How does a binder grip a site that is both oily and charged? This bacterial SnoaL-like domain-containing protein sets a cluster of aromatic rings beside several acidic side chains. Covering the rings can release water favorably, but burying a carboxylate is costly unless it finds a polar partner.

The target sequence: MNIMYKLSVAGLGLVMSGIALAQPPRDLTAEEANRTLVLTFYDQFFNRHETAEAATVIANNYRQHNPEVPDGKAPFVDYFTGFFKDNPNSKAKVVRSATEGDLVYLHVHSTNGTNDRGQAVVDIFKVEKGKIVEHWDVIQDVPEQAANENTMF

The starting binder, a nanobody: QVQLQESGGGLVQPGGSLRLSCAASGFTISKYVMGWFRQAPGKEREFVAASNQGFGTTNYADSVKGRFTISTDNAKNTVYLQMNSLNSGDTAVYYCAARPPRIFGTTSESSYDYWGQGTQVTVSS

Computed backbone of the complex, before any changes:
């Protein structure tokens, strides 16, 4: 590997090579730690309904991109504490997950009781220094009829 | 058992104002997301506004932002749409709609379980 060493040619006649700076290698250990943190939080919050305990990993200034939800940890926790009291059978099954960099992606089947077809959700979380700091989602209702038999999961 | 009844539609001149009402029965509006949709002739029904009292948020379609205001009176179990600075593009049947709260919601009409019969708003040319 002789790439890094040509970046230091300063003060002399220029020999330019087309060396592109390599993107930083992925830190797979950190990505896996972020995935585990988010999965643990997600299950504790959305399946066990232990909202206060699960929320210890959410940053106070948590940024929200769902247009119905304000920024901040407190409004998020307060809403769902009430919601799960009224909806004790609400569940969110993580079907698969992925990570890259500081983002964790969850593909989720969200339901409220056994008679609810539910919603397909992609949740995206940003993790910084062991804290969830930012969230996006994409939501599609599970229809009664579909053009195929493969499900949304 | 659930019913939504819109009122307050009618004929109005461009630049005028109108206030729509939606009286709800069979459920408590403060526990639901209340919304307004509209359908112009020959067009698909489109989102106008929603009120989520659980989060304390309101949302508006870009075409009505700044001109329309959704509000609620929980004691009367009624949701309102104040429409100001009306133009011909606002001519439509307006529908009140409700959905129960979910983990996350959208502006999509497919997420709304209950619908009123609609009230006609016509902005005269």
């Amino acid at each position: 590997m002789n790439i890094m060493y040509k970046l230091s040619v300063a003060g002399l006649g220029l020999v330019m090579s087309g060396i592109a700076l390599a993107q930083p290698p992925r830190d797979l250990t950190a990505e896996e730690a972020n995935r585990t943190l988010v999965l643990t939080f997600y299950d504790q919050f959305f399946n066990r309904h232990e909202t206060a305990e699960a929320a210890t990993v959410i940053a106070n200034n948590y940024r929200q991109h769902n247009p119905e939800v304000p920024d901040g940890k407190a409004p998020f926790v307060d809403y769902f504490t009430g919601f799960f009291k009224d909806n004790p059978n609400s569940k969110a099954k993580v079907v698969r997950s992925a990570t890259e960099g500081d983002l964790v992606y969850l593909h989720v089947h969200s339901t409220n009781g056994t008679n609810d077809r539910g919603q397909a959700v992609v949740d995206i979380f940003k993790v910084e220094k062991g804290k969830i700091v930012e969230h996006w989602d994409v939501i599609q209702d599970v229809p009664e009829q579909a053009a195929n038999e493969n499900t949304m999961f | 058992q659930v019913q939504l009844q819109e009122s307050g539609g009618g004929l109005v001149q461009p630049g005028g104002s109108l206030r729509l009402s939606c009286a709800a029965s069979g459920f408590t509006i403060s526990k639901y997301v209340m919304g307004w949709f509209r359908q112009a002739p020959g067009k698909e029904r489109e989102f106008v506004a929603a009120s989520n009292q659980g989060f304390g948020t309101t949302n508006y379609a870009d075409s009505v932002k700044g001109r329309f205001t959704i509000s609620t009176d929980n004691a009367k179990n009624t949701v309102y749409l104040q429409m100001n600075s009306l133009n011909s593009g606002d001519t439509a049947v307006y529908y009140c709609a409700a959905r129960p709260p979910r983990i996350f919601g959208t502006t999509s009409e497919s997420s709304y379980d209950y619908w009123g019969q609609g009230t006609q708003v016509t902005v005269s040319s």

All structures and binding effects here are inferred by computation, not observed. Numbering is sequential along each chain, with no antibody scheme. Each design mutates the parent sequence, the best binder so far.

What comes of changing phenylalanine 55 to glycine, proline 101 to arginine and isoleucine 103 to leucine? Phe55 rests on target Val69, Pro70 and Tyr79, Pro101 on target Phe83, and Ile103 on target Phe46, Phe80 and Phe83. Predicted binding is far weaker, with no reliable pose. Losing a ring and bringing charge near the aromatic cluster may both contribute.

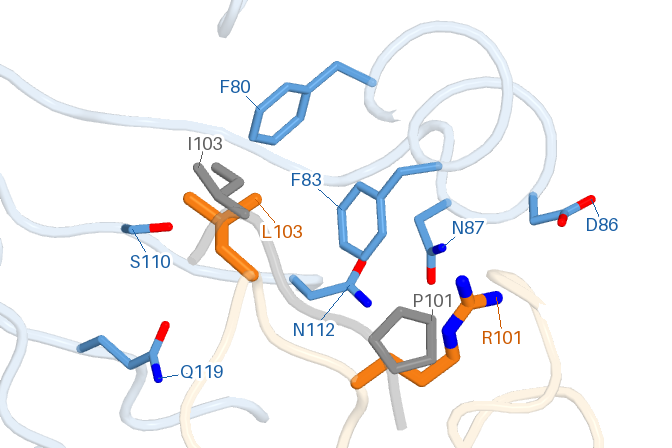
Isoleucine 103 to leucine and proline 101 to arginine (old gray, new orange), with target Phe80 and Phe83 in blue. Dashes in these pictures mark polar contacts in a single prediction; a bond that most other predictions lack is treated as absent in the text.

What about isoleucine 103 to methionine, glycine 105 to histidine and serine 108 to arginine, all in CDR3? Ile103 sits among the target's phenylalanines, Gly105 grazes target Asn66, Glu68 and Ile139, and Ser108 has no steady partner. Computed binding goes up, making this the parent sequence. Met103 keeps the phenylalanines and reaches target Ser90, Lys91 and Ala92. His105 hydrogen-bonds to target Tyr79 and, through its backbone, Asn66, while Arg108 stays free. Fuller packing and new polar bonds probably share the credit.

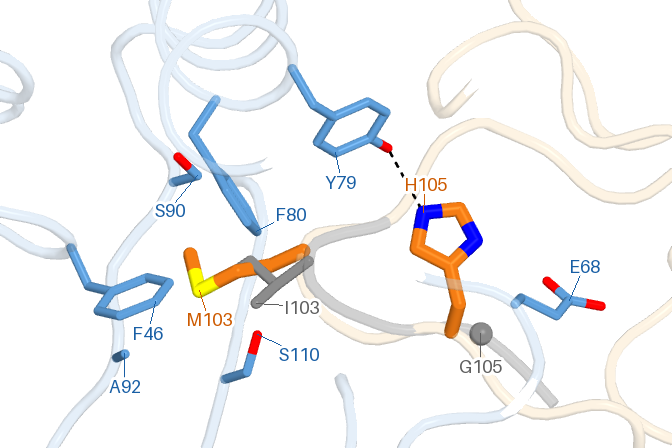
Isoleucine 103 to methionine and glycine 105 to histidine, with target Phe46, Tyr79 and Ala92.

How do asparagine 59 to tyrosine, threonine 107 to tyrosine and serine 111 to tyrosine fare? Asn59 brushes target Pro67 and Glu68, Thr107 leans on that glutamate, and Ser111 skims target Asp141. The trio is predicted to be very damaging. The tyrosines engage target Glu68 and Asp141, but binder Asn52 and Thr57 lose their hydrogen bonds to Glu68, suggesting that bulk disturbs this polar network.

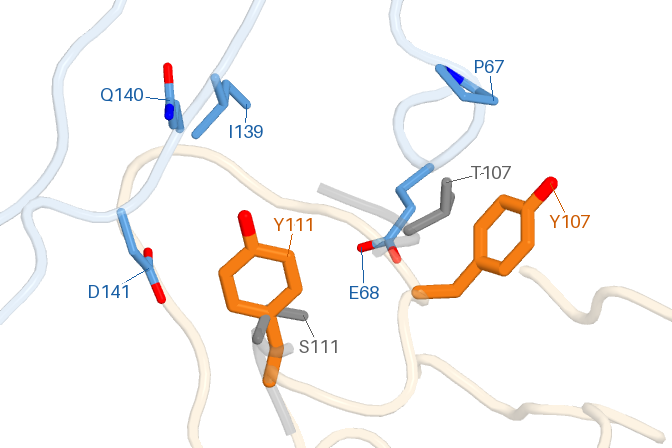
Serine 111 to tyrosine and threonine 107 to tyrosine, with target Glu68 and Asp141.

What happens with histidine 105 to leucine and serine 110 to histidine? His105 bonds to target Tyr79, and binder Ser110 just reaches target Asp141. Predicted binding is weaker. Leu105 keeps the backbone bond to target Asn66 and meets Glu68, but its side chain cannot hydrogen-bond to the tyrosine, a likely cost. Binder Asn52 and Thr57 also lose their bonds to target Glu68.

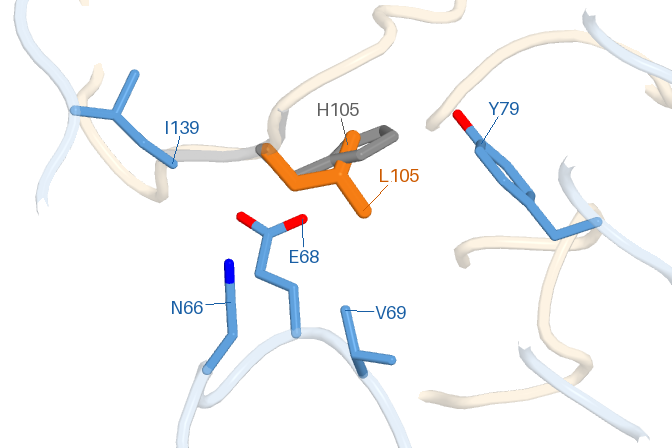
Histidine 105 to leucine, with target Asn66, Glu68 and Tyr79.

And threonine 57 to asparagine, threonine 106 to serine and arginine 108 to serine? Thr57 bonds to the backbone of target Glu68, Thr106 touches target Ile139, and Arg108 is unengaged. Computed binding goes down. Ser106 keeps its contact, but Asn57 loses the bond and most of its packing, making it the likelier cause.

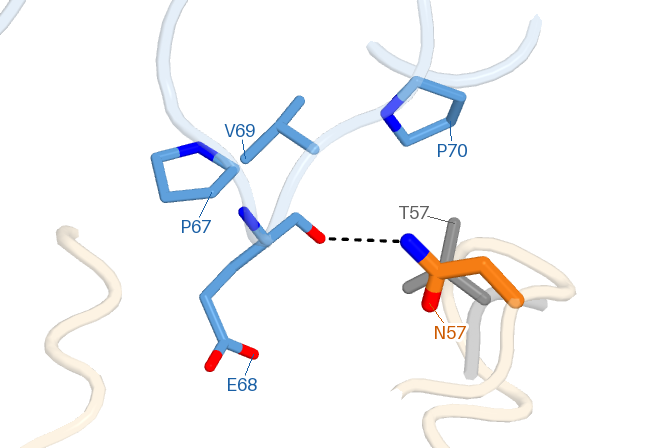
Threonine 57 to asparagine, with target Glu68 and Pro70.

Where do asparagine 52 to arginine, proline 101 to glutamine and serine 111 to tyrosine lead? Asn52 bonds to target Glu68, Pro101 meets target Phe83, and Ser111 skims target Asp141. The design is expected to reduce affinity sharply, and no dependable pose emerges. Arginine may be too long here despite its complementary charge.

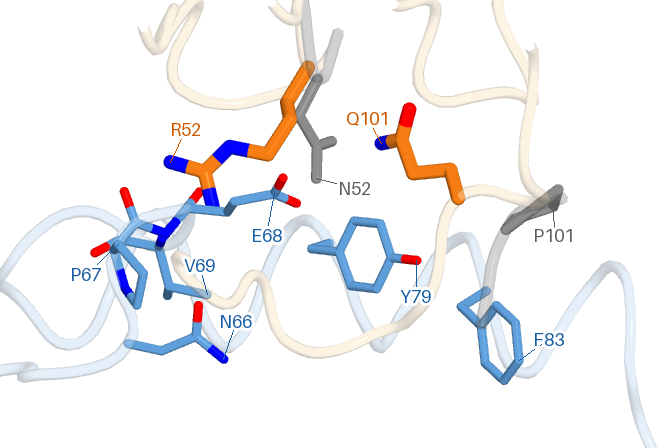
Proline 101 to glutamine and asparagine 52 to arginine, overlaid on the parent's pose with target Glu68 and Phe83.

What follows from glycine 54 to leucine, threonine 57 to alanine and threonine 106 to valine? Gly54 grazes target Tyr79, Thr57 holds target Glu68 and Pro70, and Thr106 touches target Ile139. Together they are predicted to be very harmful. With the pose uncertain, crowding at 54 and the missing hydroxyls are only possible explanations.

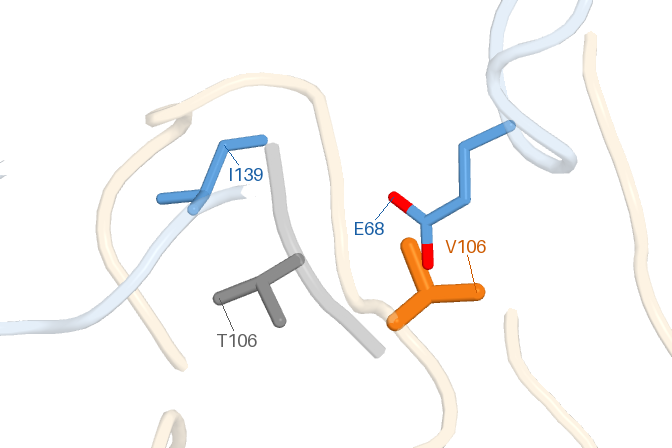
Threonine 106 to valine, overlaid on the parent's pose with target Glu68 and Ile139.

How about phenylalanine 55 to arginine, phenylalanine 104 to serine and serine 111 to lysine? Phe55 covers target Val69, Pro70 and Tyr79, Phe104 lies against target Ser110, Val121, Asp123 and Ile139, and Ser111 skims target Asp141. Computed binding drops steeply, leaving no convincing pose. Positive charge apparently cannot replace the two rings, even near acidic residues.

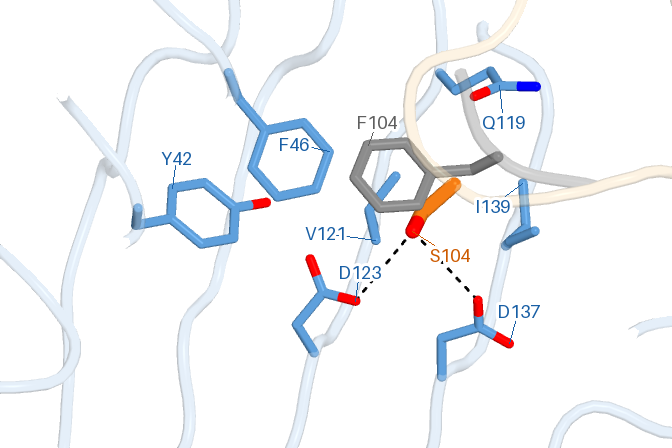
Phenylalanine 104 to serine, with target Val121, Asp123 and Ile139.

What if only CDR2 changes, with glycine 54 to arginine and phenylalanine 55 to alanine? Both old residues border target Tyr79, Gly54 only lightly. Predicted binding is much weaker and the pose unresolved. Alanine probably leaves the hydrophobic patch uncovered, though the loop may also need glycine's flexibility.

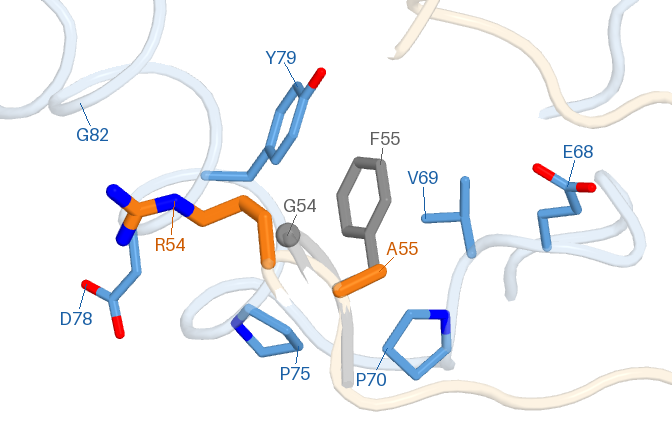
Phenylalanine 55 to alanine and glycine 54 to arginine, overlaid on the parent's pose with target Pro70 and Tyr79.

What do proline 101 to valine, arginine 102 to tyrosine and histidine 105 to tryptophan do? Pro101 meets target Phe83, while Arg102's backbone and His105 bond to target Tyr79. They are predicted to be highly damaging. Val101's backbone now bonds to that tyrosine, but Tyr102 and Trp105 make no hydrogen bonds to the target, and Met103 leaves target Phe83, Ser90 and Ala92. The bulky rings seem to unseat the loop.

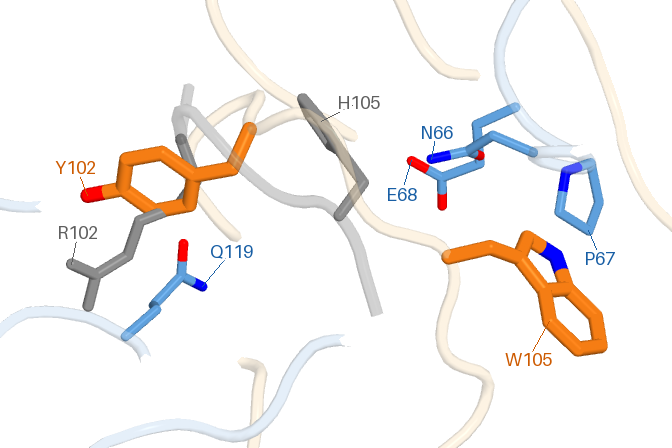
Histidine 105 to tryptophan and arginine 102 to tyrosine near target Glu68 and Gln119, with the old binder overlaid on the new pose.

What of valine 33 to tyrosine, threonine 57 to asparagine and phenylalanine 104 to tryptophan? Val33 brushes target Glu68, Thr57 bonds to it, and Phe104 lies on the target's strands. Computed binding falls a long way. The pose shifts: Trp104 meets target Val69 and Phe80, Asn57 disengages, and salt bridges to target Glu68 and Asp86 break. Tryptophan may be too large for phenylalanine's place.

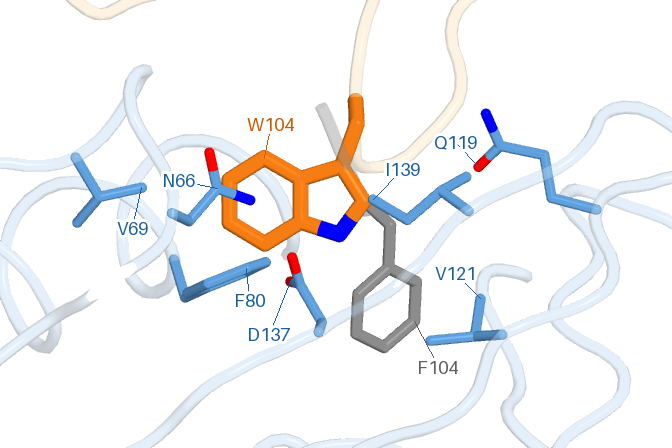
Phenylalanine 104 to tryptophan, with target Val69, Phe80 and Ile139.

How does CDR3 take proline 100 to lysine and proline 101 to leucine? Only Pro101 has a steady partner, target Phe83. The pair is predicted to be helpful and joins the parent sequence. Leu101 settles against target Tyr79, while Lys100 makes no lasting contact. The gain could reflect that packing or a less constrained backbone.

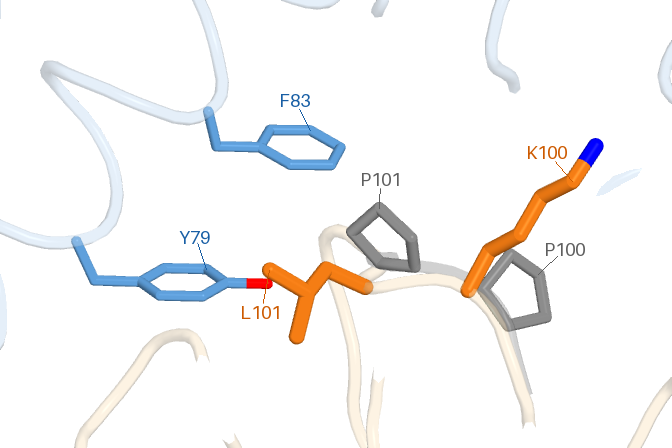
Proline 101 to leucine and proline 100 to lysine, with target Tyr79 and Phe83.

What results from glycine 54 to alanine, leucine 101 to proline and histidine 105 to glycine? All three old residues touch target Tyr79, Gly54 faintly. Predicted binding is far weaker. Ala54 rests on the tyrosine and Pro101 returns to target Phe83, but Gly105 loses the bonds to target Asn66 and Tyr79, plausibly a major cost.

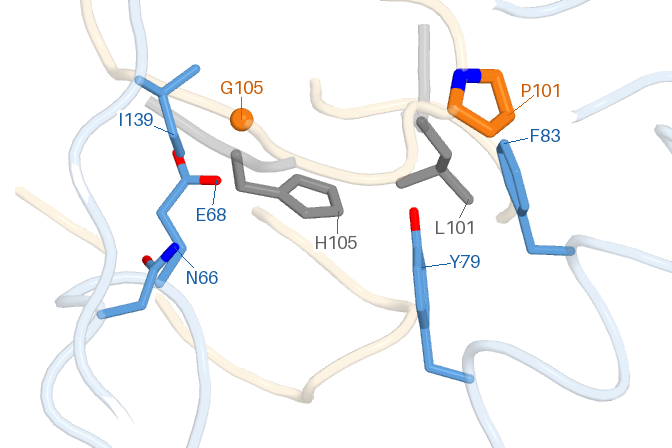
Histidine 105 to glycine and leucine 101 to proline, with target Asn66, Tyr79 and Phe83.

How do glycine 56 to aspartate, asparagine 59 to valine and tyrosine 112 to phenylalanine play out? Only Asn59 engages the target, bonding to the backbone of its Pro67. This design is expected to enhance affinity and becomes the parent sequence. Val59 nestles against target Pro67 and Glu68, while binder Thr106 gains a backbone bond to that glutamate and contact with target Ile139. Packing may outweigh the lost bond, though Asp56 and Phe112 could act indirectly.

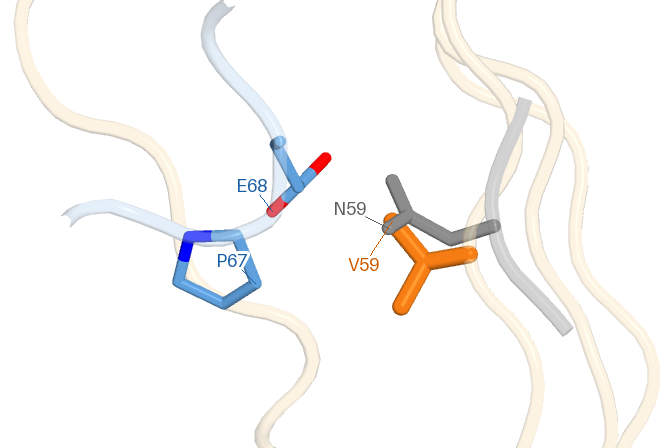
Asparagine 59 to valine, with target Pro67 and Glu68.

What is the effect of lysine 31 to glutamate, leucine 101 to isoleucine and arginine 102 to isoleucine? Lys31 grazes target Asp86, Leu101 rests on target Tyr79, and Arg102 forms a salt bridge with target Asp141. Computed binding plunges, and no trustworthy pose remains. Losing the bridge and placing one acid near another are plausible causes.

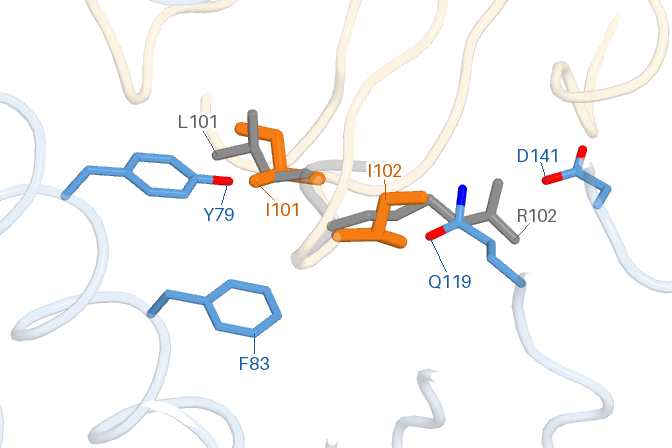
Arginine 102 to isoleucine and leucine 101 to isoleucine, with target Tyr79 and Asp141.

The best design carries Asp56, Val59, Lys100, Leu101, Met103, His105, Arg108 and Phe112, and its predicted binding is far stronger than the starting nanobody's.

Its sequence: QVQLQESGGGLVQPGGSLRLSCAASGFTISKYVMGWFRQAPGKEREFVAASNQGFDTTVYADSVKGRFTISTDNAKNTVYLQMNSLNSGDTAVYYCAARKLRMFHTTRESSFDYWGQGTQVTVSS

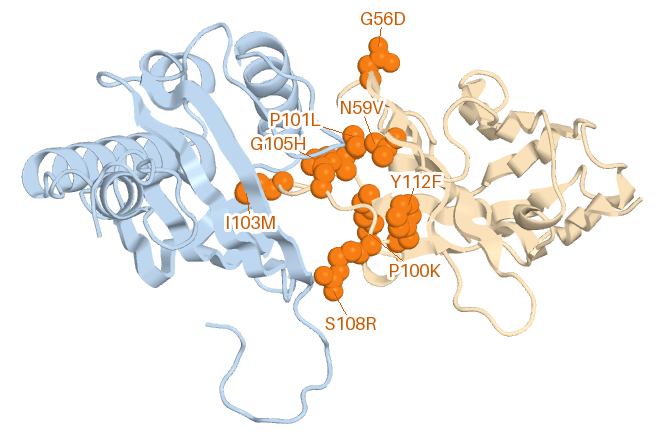
The final complex, target pale blue and binder pale orange, with mutated side chains as orange spheres.

For this target, the predictions favor fitted hydrophobic side chains: flexible Met103 among the target's phenylalanines, aromatic Phe104 on its strands, Phe55 and Leu101 against its Tyr79, and compact Val59 beside its Pro67. They also favor polar partners, with Asn52, Thr57 and Arg99 holding target Glu68, His105 bonding to target Tyr79, and Arg102 pairing with target Asp141. Because the mutations come in groups, individual roles remain inferences. The predictions disfavor designs that strip away the binder's interface rings, enlarge Gly54 or Phe104, replace Arg102 or His105, or crowd the hydrogen bonds around target Glu68.